# Design review: a minibinder for RecX

The target is the regulatory protein RecX from Pseudomonadota.

Target sequence: MSEADKARQALYATVTRQIESNTPPAAGKAMKRLREKGYSDEQAMGLIAAALSHEMTTVMKSGTTYNAARYAKSLDRLPKLPWSKA

Starting binder sequence: MSEEEKRKLKKSLVKVLVEDFIKIVEEKMKENPSEKLERIYNVLKEIQDIVNNRDLTFDELEDLQEEAYSAMSQ

Computed backbone of the complex, before any changes:
């Protein structure tokens, strides 16, 4: 199993737990909203996982801590992704 | 976490991201082919090739991640 496969497995397990536990509520809301926009379950999982990985790399880069409000905001914006040339 | 561990995790995360974006674009192209979607697909495939085949710094991986986000936002 490749390292990328292990990372996918961990990301997807985390997102699944967030949706199933409704914690944060934004994860379940994002899944519902993406389905309503026509995304399949797999596509929606991939987009939510992208938001989670973005928060993870923000923590790694800046040395800040996980920010629940920032993560929830990025989930609320899906399928729009953070993009920055600022 | 060490700098090398951060770089390796970042690389894995970018690989996952790009793989998932390619799948989304492939499904959209099956439903409604367009030149725009083909250009997005080609950009993502180029990013994937670079990430899979080159040694990249954390900052270079972040630049590629942002390029993938930009492509999806077109």
């Amino acid at each position: 199993m490749s390292e990328a496969d292990k990372a996918r497995q961990a990301l997807y397990a985390t997102v699944t737990r967030q949706i199933e536990s409704n914690t944060p509520p934004a994860a379940g809301k994002a899944m519902k909203r993406l389905r309503e926009k026509g995304y399949s379950d797999e596509q929606a999982m991939g987009l939510i996982a992208a938001a989670l990985s973005h928060e993870m790399t923000t923590v790694m880069k800046s040395g800040t801590t996980y920010n629940a409000a920032r993560y929830a905001k990025s989930l609320d914006r899906l399928p729009k992704l953070p993009w920055s040339k600022a | 976490m060490s700098e090398e561990e951060k770089r390796k995790l970042k690389k894995s995360l970018v690989k996952v991201l790009v793989e998932d974006f390619i799948k989304i674009v492939e499904e959209k192209m099956k439903e409604n082919p367009s030149e725009k979607l083909e250009r997005i697909y080609n950009v993502l495939k180029e990013i994937q090739d670079i990430v899979n085949n080159r040694d990249l710094t954390f900052d270079e991986l972040e630049d590629l991640q942002e390029e993938a986000y930009s492509a999806m936002s077109q």

All structures here are computed models of the binder with its target, and every binding outcome is a prediction rather than a measurement.

## Round 1: L13T and E19D

With L13T and E19D in helix 1, the binder is predicted to bind far worse than the starting design. Binder L13 rests against target L11 and S53, which the smaller threonine only grazes. Binder E19 forms a salt bridge with target R8, which the shorter aspartate hardly reaches. Either loss could explain the drop, and the starting design remains the running best.

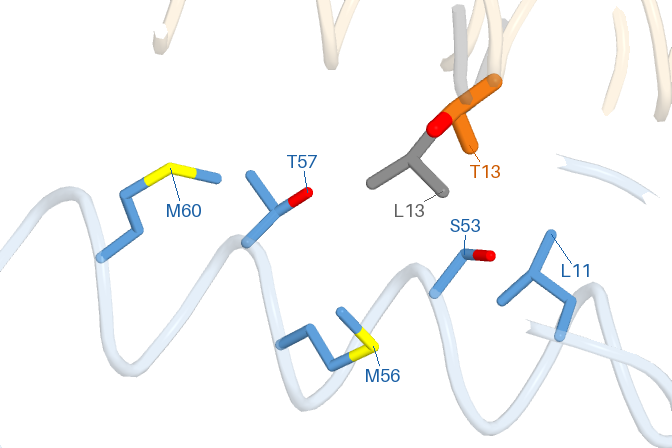
L13T is shown near target L11, S53 and M56, with the old side chain gray, the new one orange and target residues blue. In every panel, a dashed line is a polar contact in that particular model; some don't hold up in repeat predictions, and the text doesn't count them.

## Round 2: V16W and I24T

V16W and I24T sharply reduce predicted binding. In helix 1, binder V16 lies against target A4 and R8, and binder I24 against target Q43 and L47. The variant has no reliable modelled placement, so its contacts are unknown. Tryptophan may crowd the first site, while threonine offers less nonpolar surface to the second.

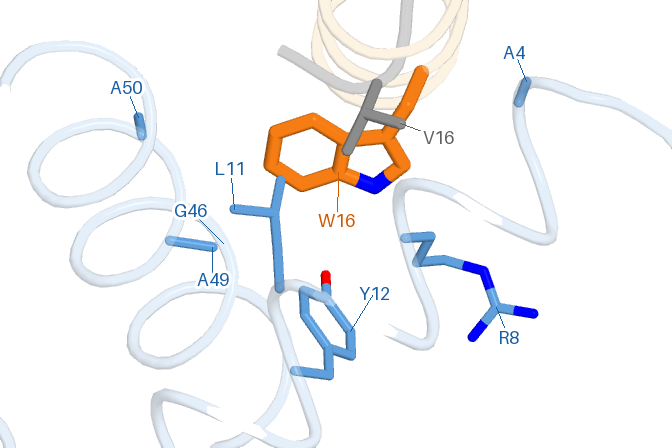
V16W is shown among target A4, R8, L11 and Y12.

## Round 3: F58E and E62L

Computed binding goes far down with F58E and E62L in helix 3. Binder F58 originally covers target M60 and K61, and binder E62 pairs with that lysine's charge. The changes remove an aromatic ring and a salt bridge together, but the resulting complex is too uncertain to show which matters.

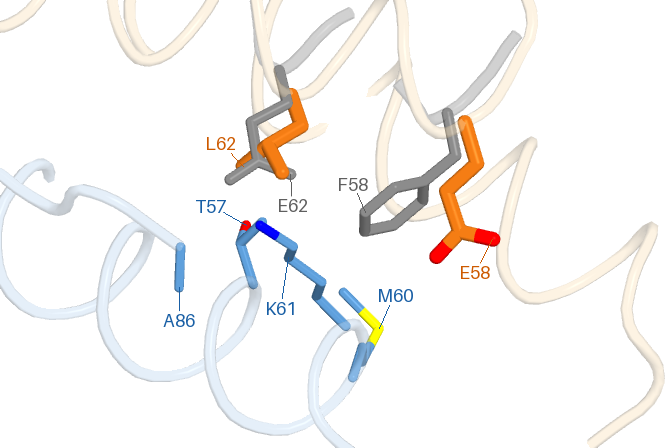
F58E and E62L appear beside target T57, M60 and K61.

## Round 4: L13K and Y69P

L13K and Y69P make the modelled interaction much weaker, leaving no dependable pose. Lysine brings a charge to where binder L13 meets the nonpolar target L11. Proline removes the ring that binder Y69 sets against target L81 and W83, and it may also distort helix 3.

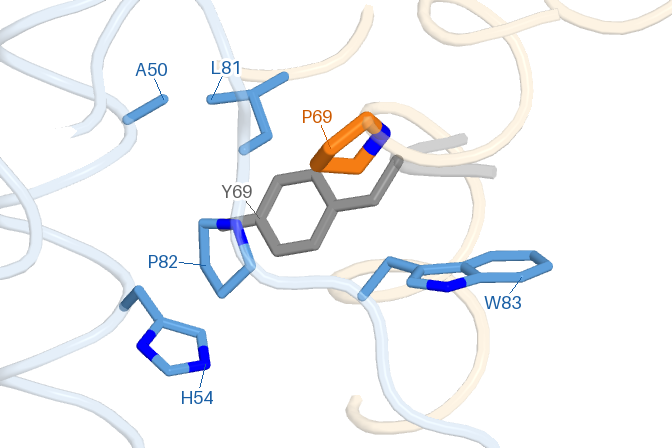
Y69P is overlaid on the earlier design's pose, near target H54, L81 and W83.

## Round 5: Q65T and Y69I

Predicted affinity decreases steeply with Q65T and Y69I. Binder Q65 only brushes target H54 and T57, whereas binder Y69 sits against target L81 and W83. The variant cannot be placed reliably. Both new side chains branch close to the backbone, which may cost helix 3 stability as well as reach.

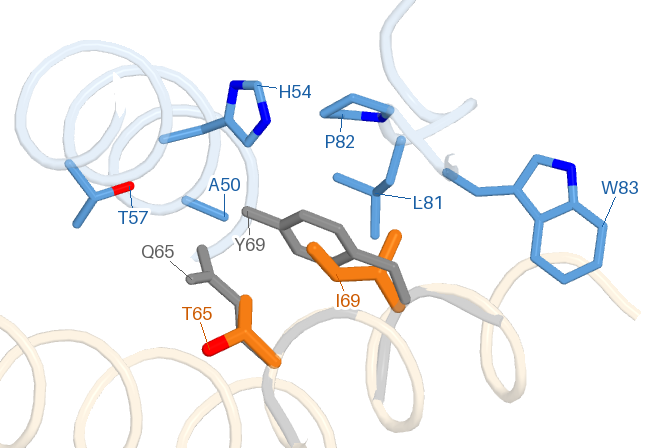
Q65T and Y69I are overlaid on the earlier design's pose, near target H54, T57, L81 and W83.

## Round 6: D20Y and M72I

The variant carrying D20Y and M72I is predicted to bind much worse, and its position is unresolved. Binder D20 normally makes a salt bridge to target R8, hydrogen-bonds to target Y12 and fits against target G46. A bulky, neutral tyrosine seems poorly suited to that role, though altering binder M72, which contacts target L81, may contribute.

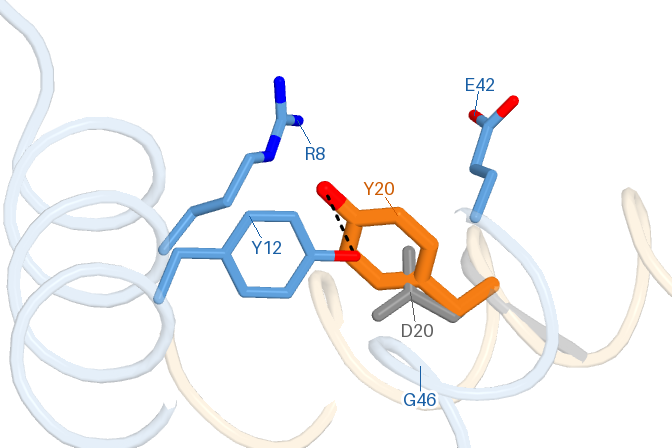
D20Y is shown with target R8, Y12, E42 and G46.

## Round 7: D20T and Q65M

D20T with Q65M greatly reduces predicted binding. Threonine is close to aspartate in size but cannot pair with the charge of target R8. Methionine removes the binder's amide near target H54 and T57. Loss of the charge is a plausible cause, although there is no trustworthy pose to support it.

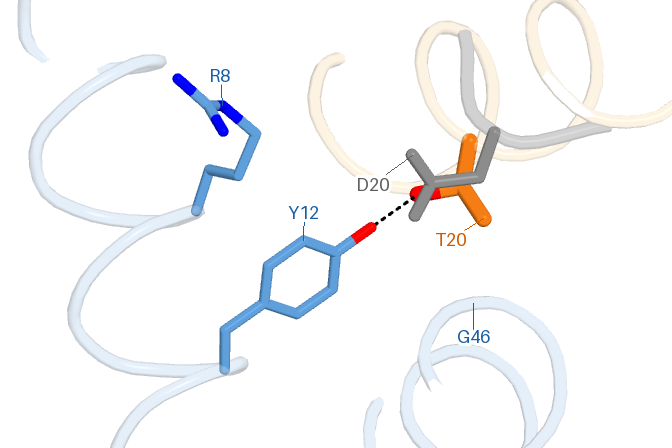
D20T appears beside target R8, Y12 and G46.

## Round 8: L13K and E19Q

With L13K and E19Q, the modelled interaction gets far weaker. Lysine again replaces the binder leucine next to target L11, while glutamine keeps the length of binder E19 but lacks its charge for target R8. Both could disturb how helix 1 sits, but the new contacts cannot be established.

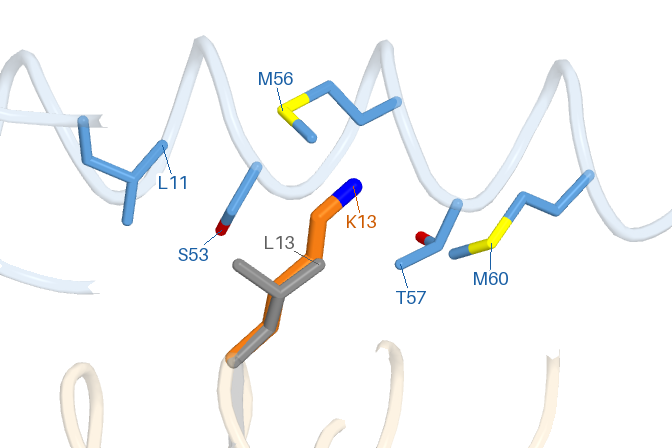
L13K is overlaid on the earlier design's pose, among target L11, S53 and M56.

## Round 9: D20E and Y69I

D20E and Y69I send computed binding sharply down, with no convincing placement. Glutamate preserves the charge of binder D20, but its extra length may fit poorly among target R8, Y12 and G46. Losing the binder's tyrosine ring against target L81 and W83 could equally be responsible.

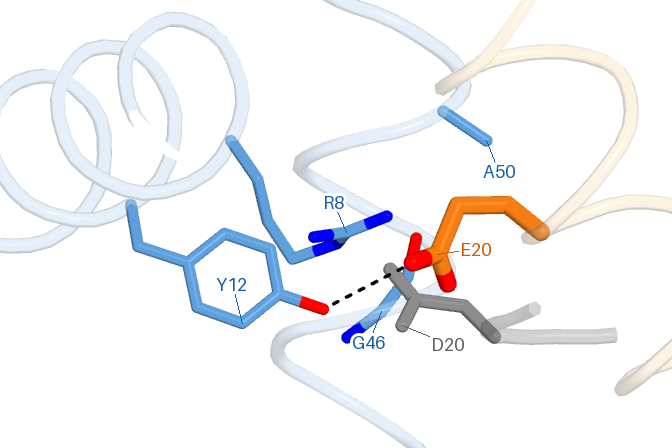
D20E is shown with target R8, Y12, G46 and A50.

## Round 10: F58E and Y69L

Predicted affinity decreases greatly with F58E and Y69L. Helix 3 gives up the ring facing target M60 and K61 and the ring facing target L81 and W83, and the complex becomes uncertain. Leucine suits a helix but may be a poor substitute for a flat aromatic surface. Its effect cannot be separated from that of F58E.

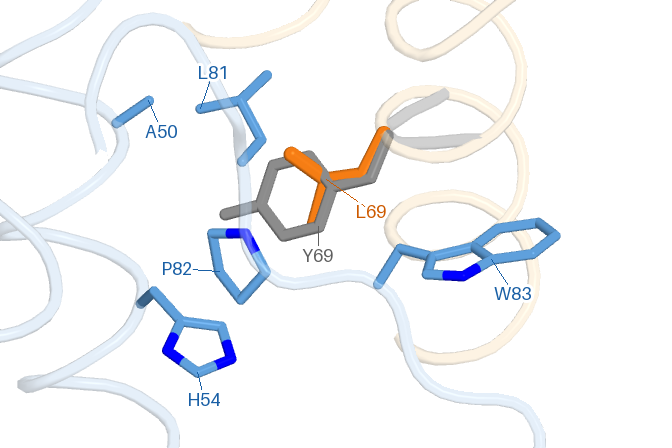
Y69L is overlaid on the earlier design's pose, beside target L81, P82 and W83.

## Round 11: K15Y and L17F

K15Y and L17F leave predicted binding much reduced. Binder Y15 keeps the lysine's contact with target A4, while position 17 switches from target A50 to S53. Binder K6 loses its packing and backbone hydrogen bond with target M60, and binder D20 leaves target G46. The added bulk may shift helix 1.

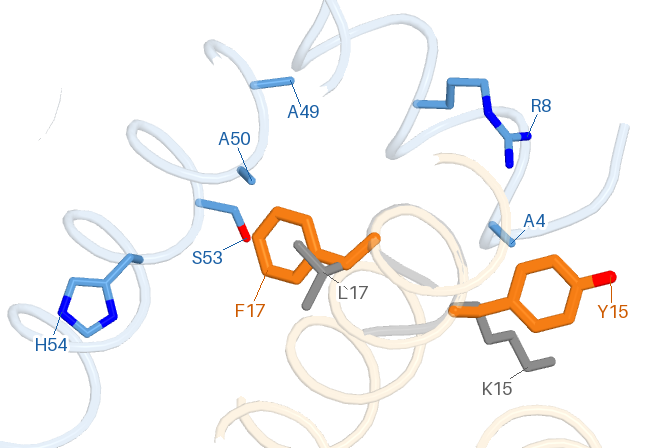
K15Y and L17F appear with target A4, A50 and S53.

## Round 12: M1F and I24F

The modelled interaction gets much weaker with M1F and I24F. Binder M1 only skims target M60, and phenylalanine there finds no lasting contact. Binder F24 retains target Q43 but loses L47, while binder L13, V16 and D20 each shed some packing. The ring at position 24 may fit less snugly than isoleucine.

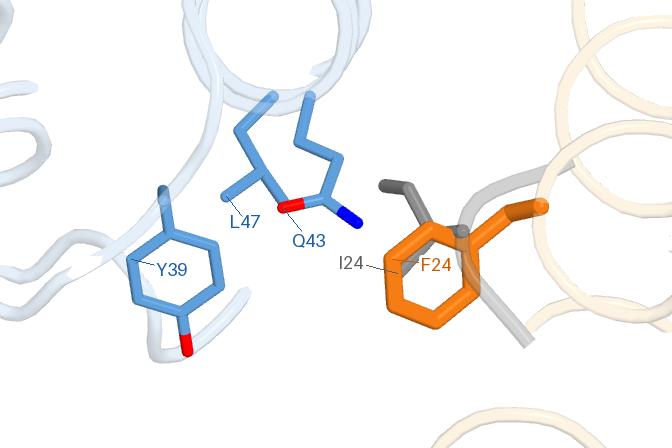
I24F is shown beside target Y39, Q43 and L47.

## Round 13: E19N and K28A

With E19N and K28A, the design is predicted to bind far worse and has no reliable pose. Binder K28 has only a glancing contact with target Y39, so the likelier cause is the neutral asparagine, which cannot form a salt bridge with target R8.

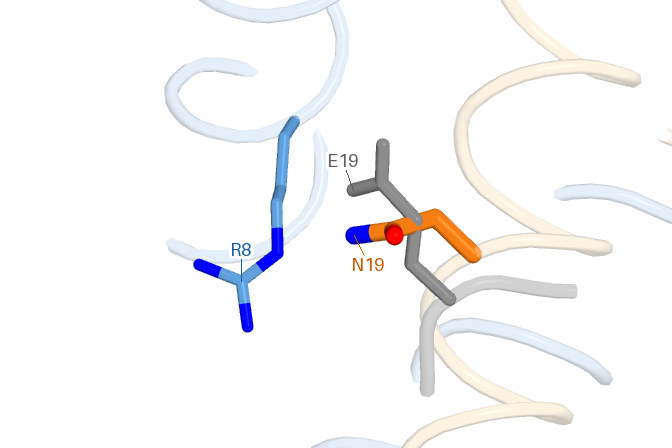
E19N is shown next to target R8.

## Round 14: L9W and E19D

Computed binding goes down steeply with L9W and E19D, so the starting design is still the running best. Binder W9 keeps the leucine's contact with target M60 and adds M56. However, binder D19 loses the salt bridge to target R8, and binder K6, K10 and L13 lose contacts with target M60, T57 and L11, respectively. These losses seem to outweigh the added packing.

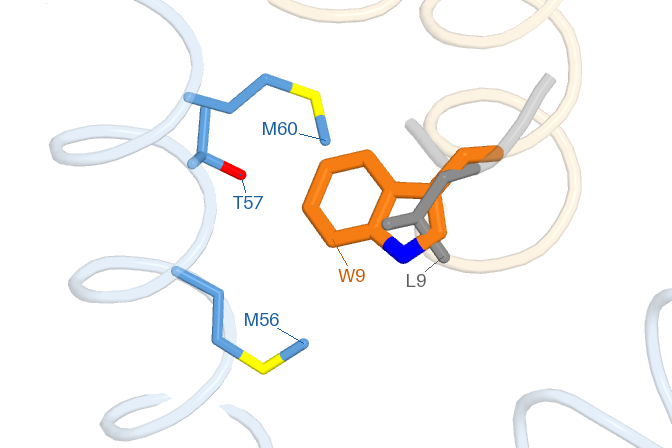
L9W appears with target M56, T57 and M60.

## Round 15: E27F and F58N

E27F and F58N improve predicted binding, and both are carried forward in the running best. Binder F27 lies against target Q43, which the glutamate scarcely reached, while binder N58 gives up the contacts with target M60 and K61.

Elsewhere, binder Q65 now packs against and hydrogen-bonds to target T57, and binder K10 moves from target T57 to M60. Binder K23 no longer sits near the like charge of target R8, although binder E62 loses its salt bridge to target K61. The gain may come from this broader resettling, and neither change can be credited alone.

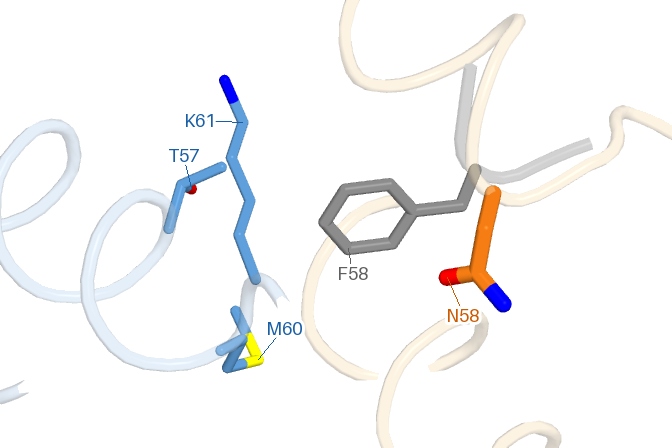
F58N is shown with target T57, M60 and K61.

## Round 16: E66Y and S73N

Predicted affinity increases with E66Y and S73N, and both join the running best. Binder E66 already contacts target W83 and S84. Tyrosine keeps that packing and the hydrogen bond to the S84 backbone, trades the bond to its side chain for one to target H54, and adds packing against target H54 and K85. Binder N73 preserves the serine's hydrogen bond to the backbone of target L81 and also rests against that residue.

Binder E62 regains its salt bridge to target K61 and reaches target K85, binder Y69 shifts from target W83 to P82 and loses a hydrogen bond to the backbone of target H54, and binder F27 leaves target Q43. Together, the changes appear to tie helix 3 more closely to the target's C-terminal loop.

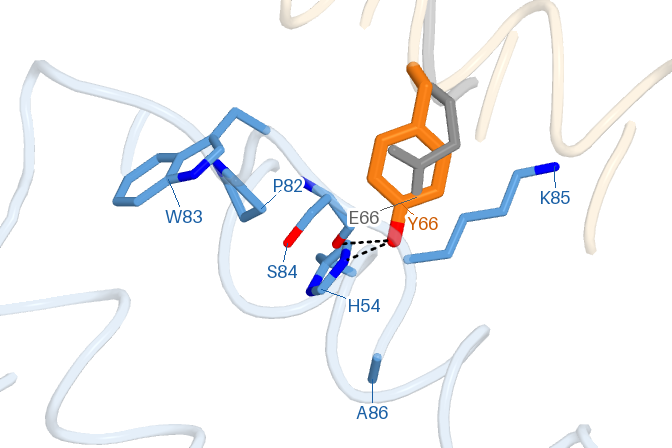
E66Y appears among target H54, W83, S84 and K85.

## Round 17: L13D and E62A

L13D and E62A make the modelled interaction far weaker than that of the running best, and neither is kept. Binder L13 nestles against target L11 and M56, which aspartate only grazes. Binder A62 touches target K61 but loses the salt bridge and the contact with target K85. Binder K6 and L9 also come away from target M60, despite new packing by binder V16 and L17. A short, charged side chain probably suits the nonpolar site poorly, though E62A may share responsibility.

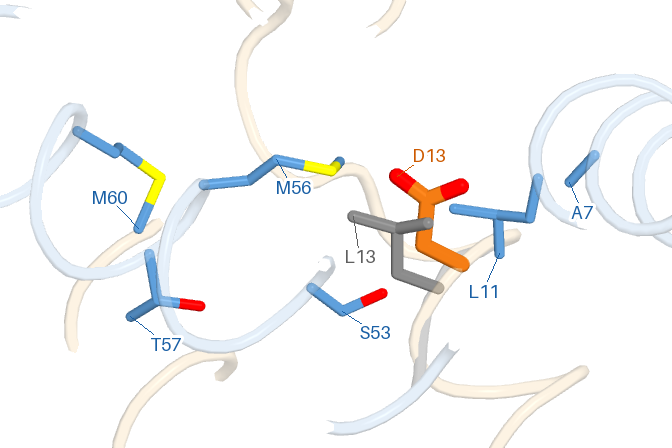
L13D is shown with target A7, L11, M56 and M60.

## The resulting design

The best design comes from round 16 and carries E27F, F58N, E66Y and S73N. It is predicted to bind far better than the starting design, with a confidently modelled interface.

Final binder sequence: MSEEEKRKLKKSLVKVLVEDFIKIVEFKMKENPSEKLERIYNVLKEIQDIVNNRDLTNDELEDLQYEAYSAMNQ

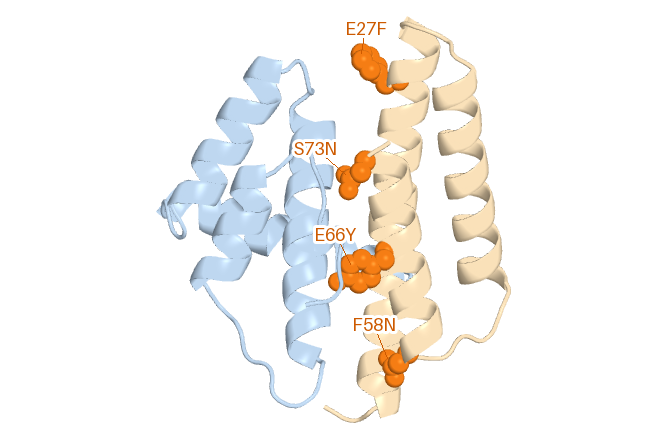
The whole final complex shows the target in pale blue and the binder in pale orange, with side chains that differ from the start as orange spheres.

## What RecX wants from a binder

Because every round pairs two changes, preferences at single positions are inferences. On binder helix 1, the predictions favor moderately sized nonpolar side chains: L9 against target M60, L13 against target L11 and M56, V16 against target A4 and R8, and I24 against target Q43 and L47. They also favor keeping the binder acids E19 and D20 opposite target R8, with D20 hydrogen-bonding to target Y12.

On helix 3, the predictions favor side chains that combine packing with hydrogen bonds: Q65 at target T57, Y66 and Y69 between target H54 and the C-terminal loop, and N73 at target L81. Binder E62 and D63 complement target K61 and K85. A ring at binder position 58 appears dispensable, at least when asparagine replaces it alongside E27F.

The predictions disfavor designs with polar or charged residues at binder position 13, larger aromatics at 9, 16, 17 or 24, a different length or charge at 19 or 20, or an aliphatic residue or proline in place of Y69.